Substitutions in a Minibinder Against a DUF4375 Protein

The target is a DUF4375 domain-containing protein from Paenibacillaceae.

Target sequence: MSHDTLPLIEDTALITACFQPIILAYKEIQTRGEDFTSGLFQELTPGQQALFAFNVYHTHVIKSQADFYWWSAYFLAQPARWAGLYRALRFFEDRATLPLVEQIESLLRQRNHPGNITTFDISTTDLEQDAELMSDVRPLYAALLEASEITLRGIAAYIRNHTEAFVDLH

Starting binder sequence: MTEEETKNVLKILRPFFERFLIYDLGYSEEKAKKTRVKDLTEEQKEEYAEYLAENMFFIKDKAILNLADEWVKNN

Folding the sequences together gives this model.
């Protein structure tokens, strides 16, 4: 237990160190009403692009079962974000989280999840009010928690083998 | 924007606020449900506006962005 968690802590610290400059610049650009995607995003390396697209999803969905459900629905309603998530997982050659993203997508589409923000009607209380939905989401979230450790380890390993691609915003 | 589209966008803003209160400000779920934007300090309101800018956006629709700004001002 503790032996297996120590390397993950170091992995998470590395990932955060590479992600933080990107997310801080993104927040500043978005607060100014400017377009991150046509600007700074295009100057990122493919690895930085993948890290950004993955981590803006992952940091939310890992927080709770309700967050996993709601944020997945929210990203699915934004096709560019959802496509970016798949590209990121494929870039890192991830096999742990990618199947779960596919499964939550399938679940949401079976329930006629809206494909855009202006028709978005998913509630954070849906799981409390729908026992069948809860029973479908719960095992996926439990699997996500385990898959997350594997995925983060793989991303950190990629970063360590390609450090030049992650050290500067340029 | 139609009245229906406006209602749908407004459904997003409350969950964003509650998640901000819980995860960024450390509130309990019970306290988050009772808190209104007007209960925050000016610094905390600025942090929430930044949270919204971060999380609402590949949406280039100015009407949606203006609606979020008005919601912050009135809640």
């Amino acid at each position: 237990m503790s032996h297996d968690t120590l390397p993950l802590i170091e992995d998470t610290a590395l990932i955060t160190a590479c992600f933080q400059p990107i997310i801080l610049a993104y927040k500043e650009i978005q607060t100014r009403g400017e377009d991150f995607t046509s600007g700074l995003f295009q100057e990122l390396t493919p690895g930085q692009q993948a890290l950004f697209a993955f981590n803006v999803y992952h940091t939310h969905v890992i927080k709770s079962q309700a967050d996993f459900y709601w944020w997945s629905a929210y990203f699915l309603a934004q096709p560019a974000r959802w496509a970016g998530l798949y590209r990121a997982l494929r870039f890192f050659e991830d096999r742990a989280t990618l199947p779960l993203v596919e499964q939550i997508e399938s679940l949401l589409r079976q329930r006629n999840h809206p494909g855009n923000i202006t028709t978005f009607d998913i509630s954070t209380t849906d799981l409390e009010q729908d026992a069948e939905l809860m029973s479908d989401v719960r095992p996926l979230y439990a699997a996500l928690l385990e898959a997350s450790e594997i995925t983060l380890r793989g991303i950190a390993a990629y970063i360590r083998n390609h450090t030049e691609a992650f050290v500067d915003l340029h | 924007m139609t009245e229906e589209e406006t209602k749908n966008v407004l459904k997003i803003l409350r969950p964003f606020f509650e998640r901000f209160l819980i995860y960024d400000l450390g509130y309990s779920e019970e306290k988050a449900k009772k808190t209104r934007v007007k209960d925050l300090t000016e610094e905390q309101k600025e942090e929430y506006a930044e949270y919204l800018a971060e999380n609402m956006f590949f949406i280039k629709d100015k009407a949606i962005l203006n609606l979020a700004d008005e919601w912050v001002k009135n809640n």

None of these binders has been made or tested, and all structures and effects on binding are computed.

1. The first candidate carries Phe57Ala, in a binder loop where Phe57 makes a backbone hydrogen bond to target Tyr26. The substitution is expected to raise affinity for the target, and the candidate becomes the incumbent, the best design so far. Ala57 packs against Tyr26, and the backbone hydrogen bond now comes from binder Ala53. Binder Tyr51 gains contact with target His60 and binder Phe58 with target Phe36, while binder Ile59 leaves target Ile117. Removing the rigid ring probably lets this region settle more comfortably against the target.

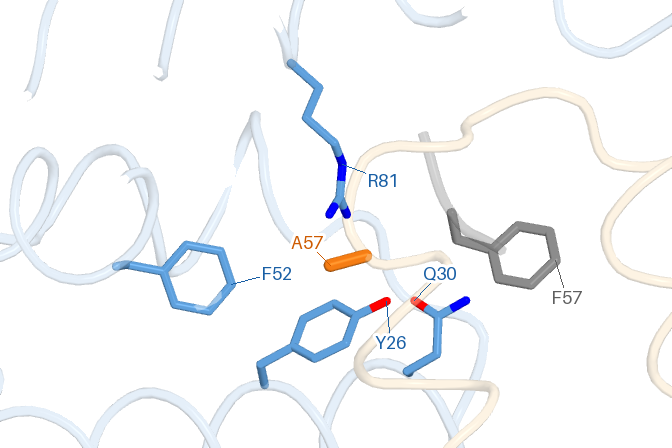
Phe57Ala near target Tyr26, Gln30, Phe52 and Arg81, with the old side chain in gray, the new one in orange and the target's residues in blue. Dashes in these pictures mark polar contacts in a single prediction; the text goes by what most predictions agree on, which may be fewer bonds.

2. Arg19Glu changes a residue in the binder's first helix that forms a salt bridge with target Asp67. Predicted binding suffers badly, and the incumbent stays. The variant has no reliable modelled position on the target. A likely cause is that the substitution puts one negative charge beside another, turning attraction into repulsion.

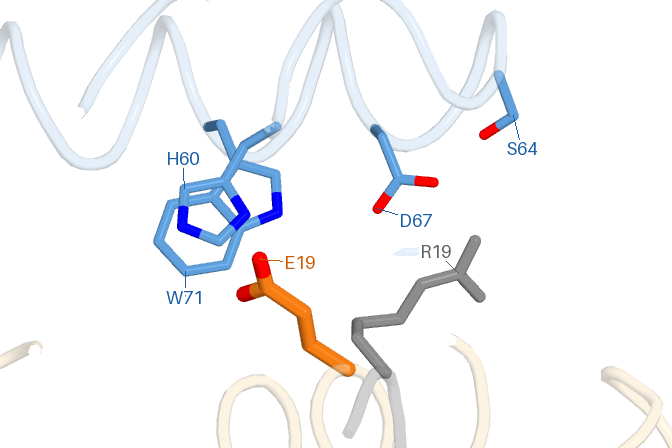
Arg19Glu, laid onto the earlier design's pose, near target His60, Ser64, Asp67 and Trp71.

3. Asn55Val falls in the binder's third helix. Asn55 hydrogen-bonds to target His60, packs against His60 and Trp71, and makes a backbone hydrogen bond to target Tyr74. Assessed against the target, the variant shows a large predicted loss in affinity and is set aside. No trustworthy complex emerges. Valine has no polar group to offer His60, and its branched shape may also fit poorly where the amide sits.

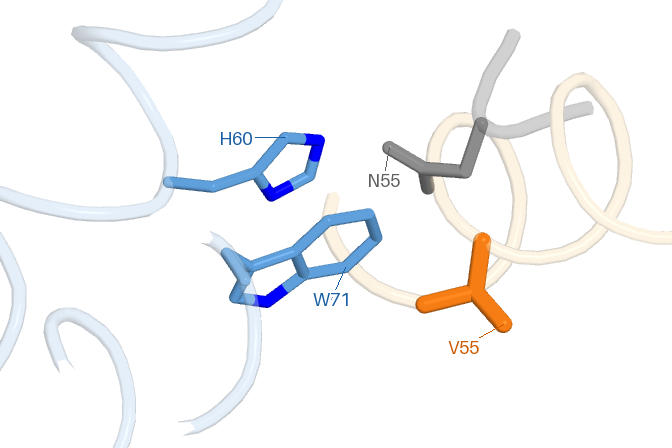
Asn55Val beside target His60 and Trp71.

4. Phe58Tyr adds a hydroxyl to a binder loop residue that rests against target Phe36, Thr37, Phe41, Phe52 and Arg81. Once it is made, the binder is predicted to grip the target far more loosely than the incumbent does, so Phe58 stays. The variant cannot be placed with confidence. The ring occupies a largely aromatic pocket, which may have neither room nor a hydrogen-bonding partner for a hydroxyl.

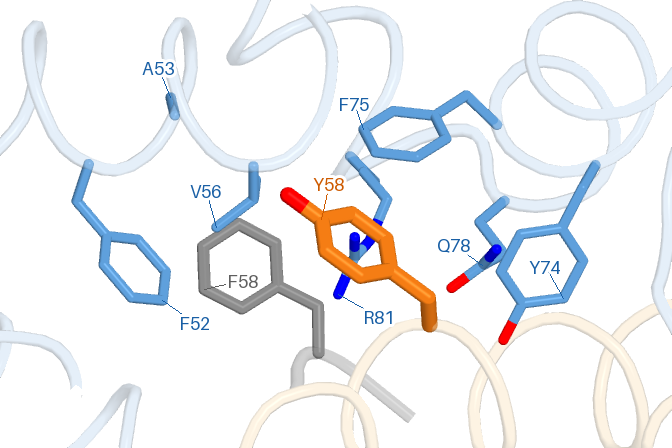
Phe58Tyr, laid onto the earlier design's pose, near target Phe52, Tyr74, Phe75, Gln78 and Arg81.

5. Ile64Tyr lies in the binder's fourth helix, where Ile64 packs against target Ile117. The candidate is predicted to underperform the incumbent and is dropped. Tyr64 only grazes target Thr118. Binder Val9 loses contact with Thr118, binder Ala53 loses its hydrogen bond to target Tyr26, and binder Phe58 parts from target Phe36. The larger, flat side chain seems unable to reproduce the fit between the isoleucines, and the disturbance may spread across the interface.

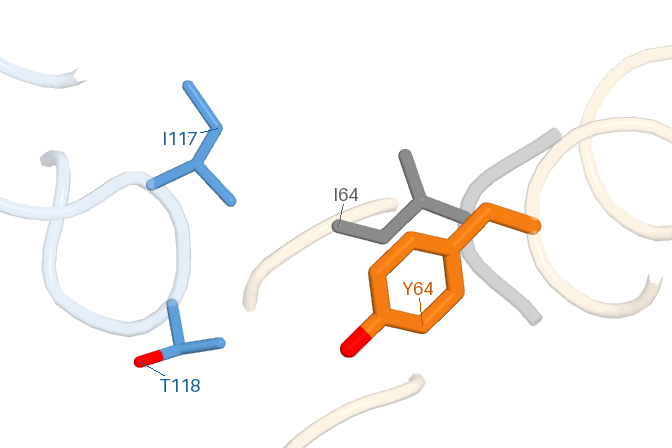
Ile64Tyr beside target Ile117 and Thr118.

6. The Asn55Pro variant is built from the incumbent, replacing the asparagine that contacts target His60, Trp71 and Tyr74. It is predicted to be much the weaker binder and is discarded. Its placement on the target is uncertain. Like valine, proline cannot hydrogen-bond to His60 through its side chain, which suggests that this polar contact matters. Proline may also distort the helix.

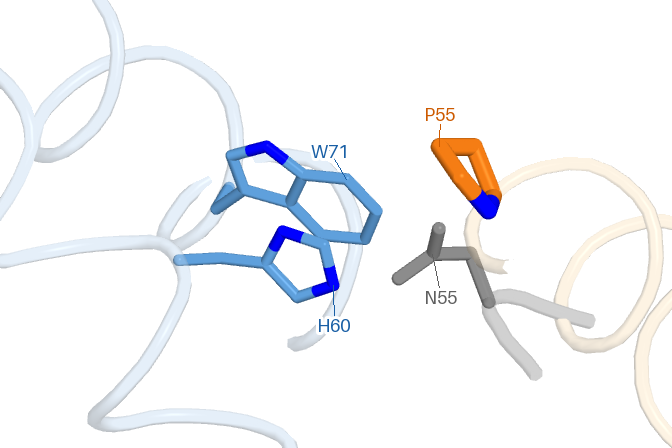
Asn55Pro beside target His60 and Trp71.

7. Lys11Arg exchanges one positive residue for another in the binder's first helix, where Lys11 forms a salt bridge with target Asp121. The substitution is expected to lower affinity sharply, and the incumbent stands. Arg11 makes only glancing contact with target Phe120 and Asp121, and the binder shifts on the target. Binder Phe58 gains target Tyr74 but loses Phe36, and the contacts of binder Val9 with target Thr118 and binder Ala53 with target Tyr26 disappear. Charge alone appears insufficient: the broad guanidinium group may not fit where lysine's small amino group does.

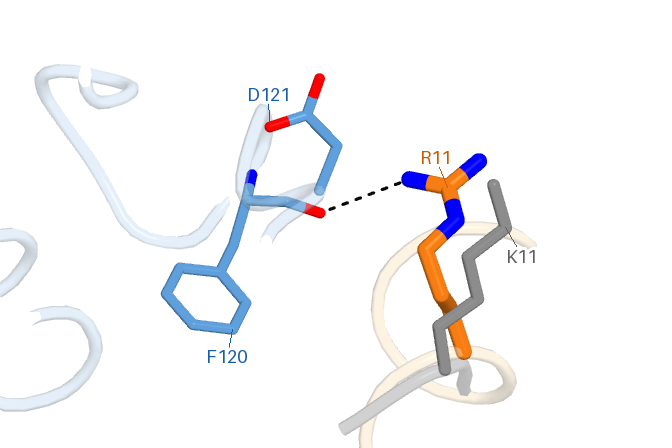
Lys11Arg beside target Phe120 and Asp121.

8. Ala53His alters a residue in the binder's third helix that packs against target Gln30 and makes a backbone hydrogen bond to target Tyr26. Predicted binding suffers greatly, so Ala53 remains. The modelling yields no dependable arrangement of the two proteins. The backbone approaches the target closely here, and an imidazole ring probably needs more space than is available.

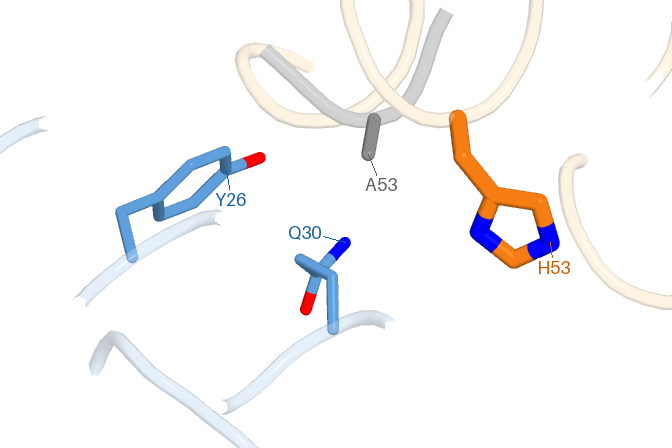
Ala53His beside target Tyr26 and Gln30.

9. Tyr23Glu replaces a residue in the binder's first helix that lies against target Lys63 and hydrogen-bonds to target Asp67. The prediction for this variant is a large loss in affinity, and it is not kept. No convincing binding position is found. Although glutamate could in principle pair with Lys63, it removes both the ring and the hydroxyl donor. As at binder position 19, a negative charge near Asp67 is a plausible liability.

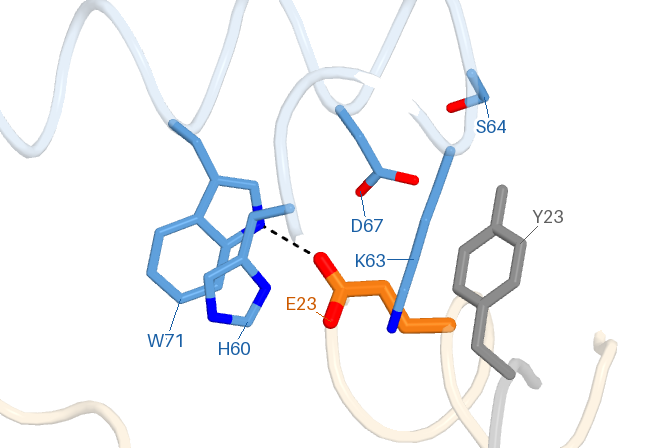
Tyr23Glu near target His60, Lys63, Ser64, Asp67 and Trp71.

10. Phe16Leu changes a residue in the binder's first helix that packs against target Trp70, Trp71 and Tyr74. With this substitution, the binder is predicted to grip the target far more tightly than the incumbent does, and the candidate takes its place. Leu16 touches the same aromatic residues. Binder Arg19 gains contact with target Thr124, while binder Phe58 loses target Phe41. These small changes do not explain so large a gain, but the smaller, more flexible leucine may nest among the rings with less strain.

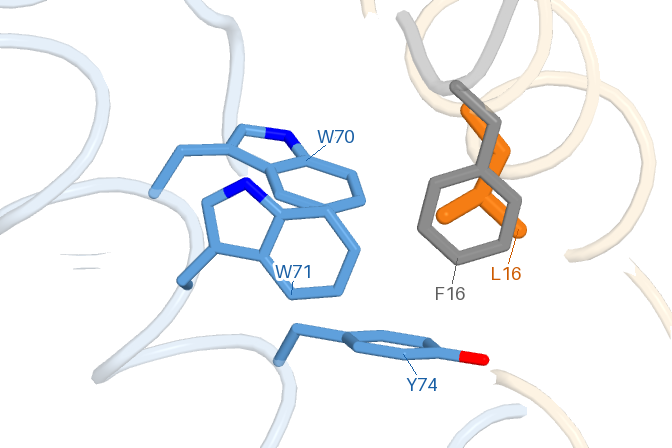
Phe16Leu beside target Trp70, Trp71 and Tyr74.

11. Arg19Tyr replaces the binder arginine that now packs against target Asp67 and Thr124 and keeps its salt bridge to Asp67. The candidate is predicted to perform much like the incumbent, which is retained. Tyr19 hydrogen-bonds to Asp67, keeps the packing and also reaches target Trp70 and Trp71, while binder Glu54 loses a backbone hydrogen bond to target Tyr26. The new contacts seem to offset the lost salt bridge. Taken with Arg19Glu, this suggests that Asp67 is served by a hydrogen-bond donor, whether charged or neutral.

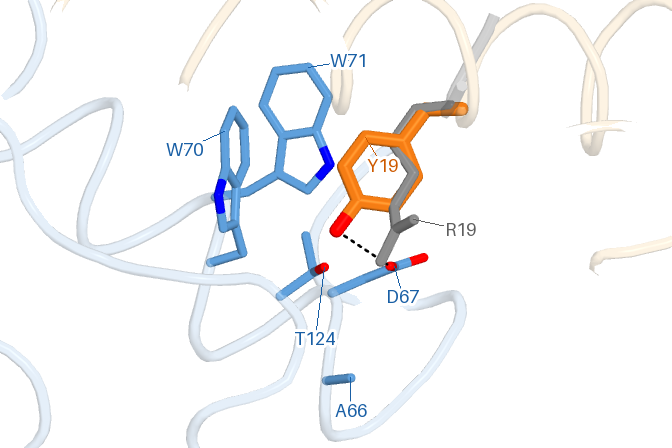
Arg19Tyr near target Ala66, Asp67, Trp70, Trp71 and Thr124.

12. The Phe58Tyr variant is next built from the incumbent containing Leu16, in which binder Phe58 packs against target Phe36, Thr37, Phe52 and Arg81. It is predicted to be by far the weaker binder, and the incumbent stays. Once more there is no reliable model of the complex. The same result in both backgrounds strengthens the inference that this pocket does not accommodate the hydroxyl.

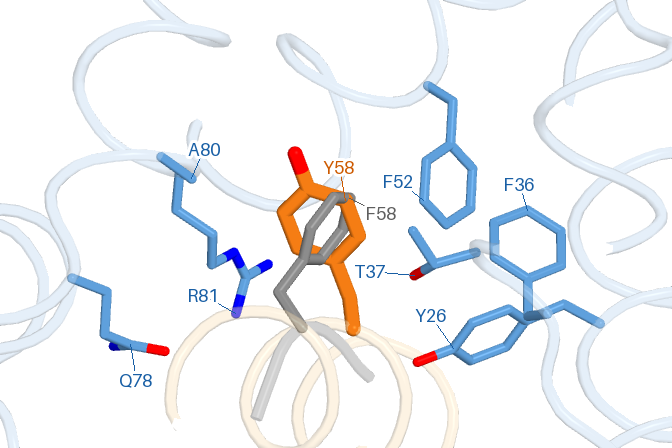
Phe58Tyr near target Tyr26, Phe36, Thr37, Phe52 and Arg81.

13. Pro15Thr lies within the binder's first helix, where Pro15 packs against target Trp70. The substitution is expected to raise affinity, and the candidate becomes the incumbent. Thr15 still rests on Trp70. Binder Lys11 gains a hydrogen bond to the backbone of target Asp121, while binder Glu54 loses its backbone hydrogen bond to target Tyr26. Threonine restores the backbone NH that proline lacks, which may make the helix more regular and position Lys11 better.

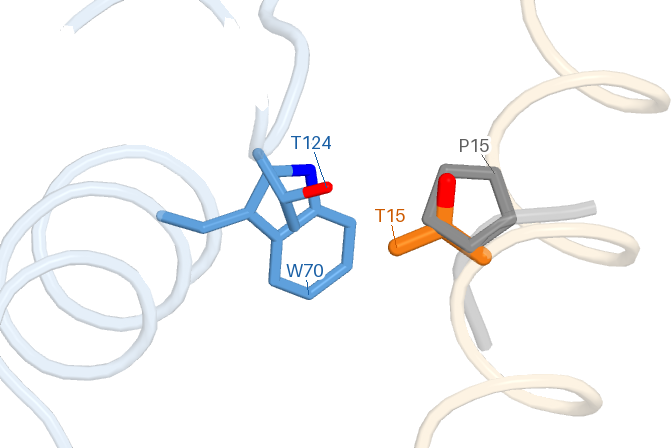
Pro15Thr beside target Trp70 and Thr124.

14. Ala57Lys lengthens the binder loop residue that packs against target Tyr26. Predicted binding is essentially unaffected, and Ala57 is kept. Lys57 touches both Tyr26 and target Phe52, but brings its positive charge close to target Arg81. Binder Tyr51 loses contact with target His60, and binder Glu54 loses a backbone hydrogen bond to Arg81. The added packing and these costs may roughly cancel. Since a long, flexible chain is tolerated, the drawback of the original phenylalanine is more likely its shape than its length.

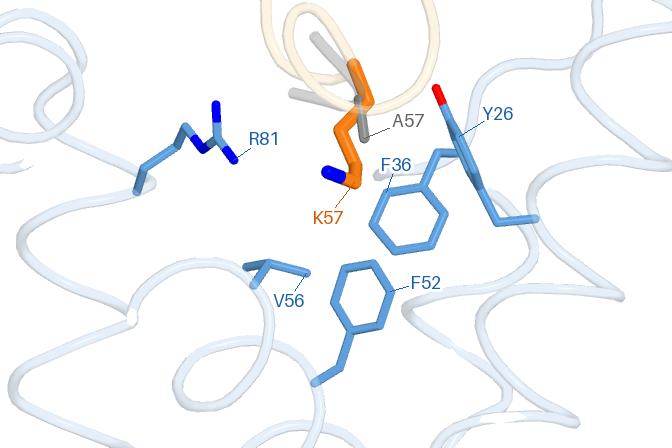
Ala57Lys near target Tyr26, Phe36, Phe52, Val56 and Arg81.

15. Glu5Asp shortens an acidic residue near the start of the binder's first helix that touches target Thr118. The variant shows no appreciable change in predicted affinity, and the incumbent is retained. Asp5 also touches Thr118 and carries the same charge, so this contact seems insensitive to a small difference in length.

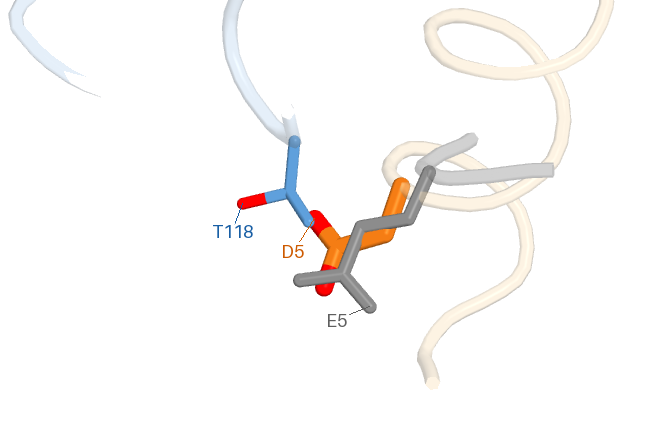
Glu5Asp beside target Thr118.

The best design overall is candidate 13, which carries Pro15Thr + Phe16Leu + Phe57Ala. It has a confidently modelled interface and is predicted to bind far better than the starting design.

Final binder sequence: MTEEETKNVLKILRTLFERFLIYDLGYSEEKAKKTRVKDLTEEQKEEYAEYLAENMAFIKDKAILNLADEWVKNN

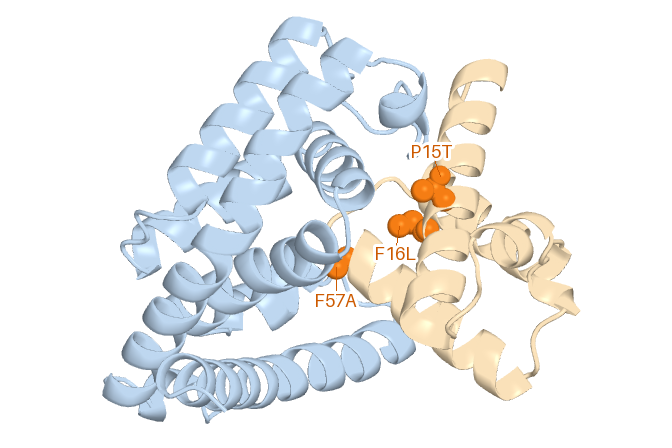
The whole final complex, with the target in pale blue, the binder in pale orange and the side chains that differ from the start as orange spheres.

For this target, the predictions favor a first helix that lays nonpolar surface against target Trp70, Trp71 and Tyr74. Binder Ile12 contributes to this packing, leucine is strongly preferred to phenylalanine at binder position 16, and threonine is preferred to proline at 15. On the same helix, the models favor lysine over arginine at 11, facing target Asp121. They also favor hydrogen-bond donors toward target Asp67: arginine or tyrosine at 19, and tyrosine at 23. Position 5 accepts either acidic residue.

Further along the binder, the predictions favor alanine at 53 beside target Tyr26, asparagine at 55 for target His60, and alanine or lysine at 57. They call for phenylalanine at 58, in the pocket lined by target Phe36, Thr37, Phe52 and Arg81, and isoleucine at 64 against target Ile117. They argue against negative charge near Asp67, a bulky ring at 53, 57 or 64, valine or proline at 55, and a hydroxyl on the ring at 58.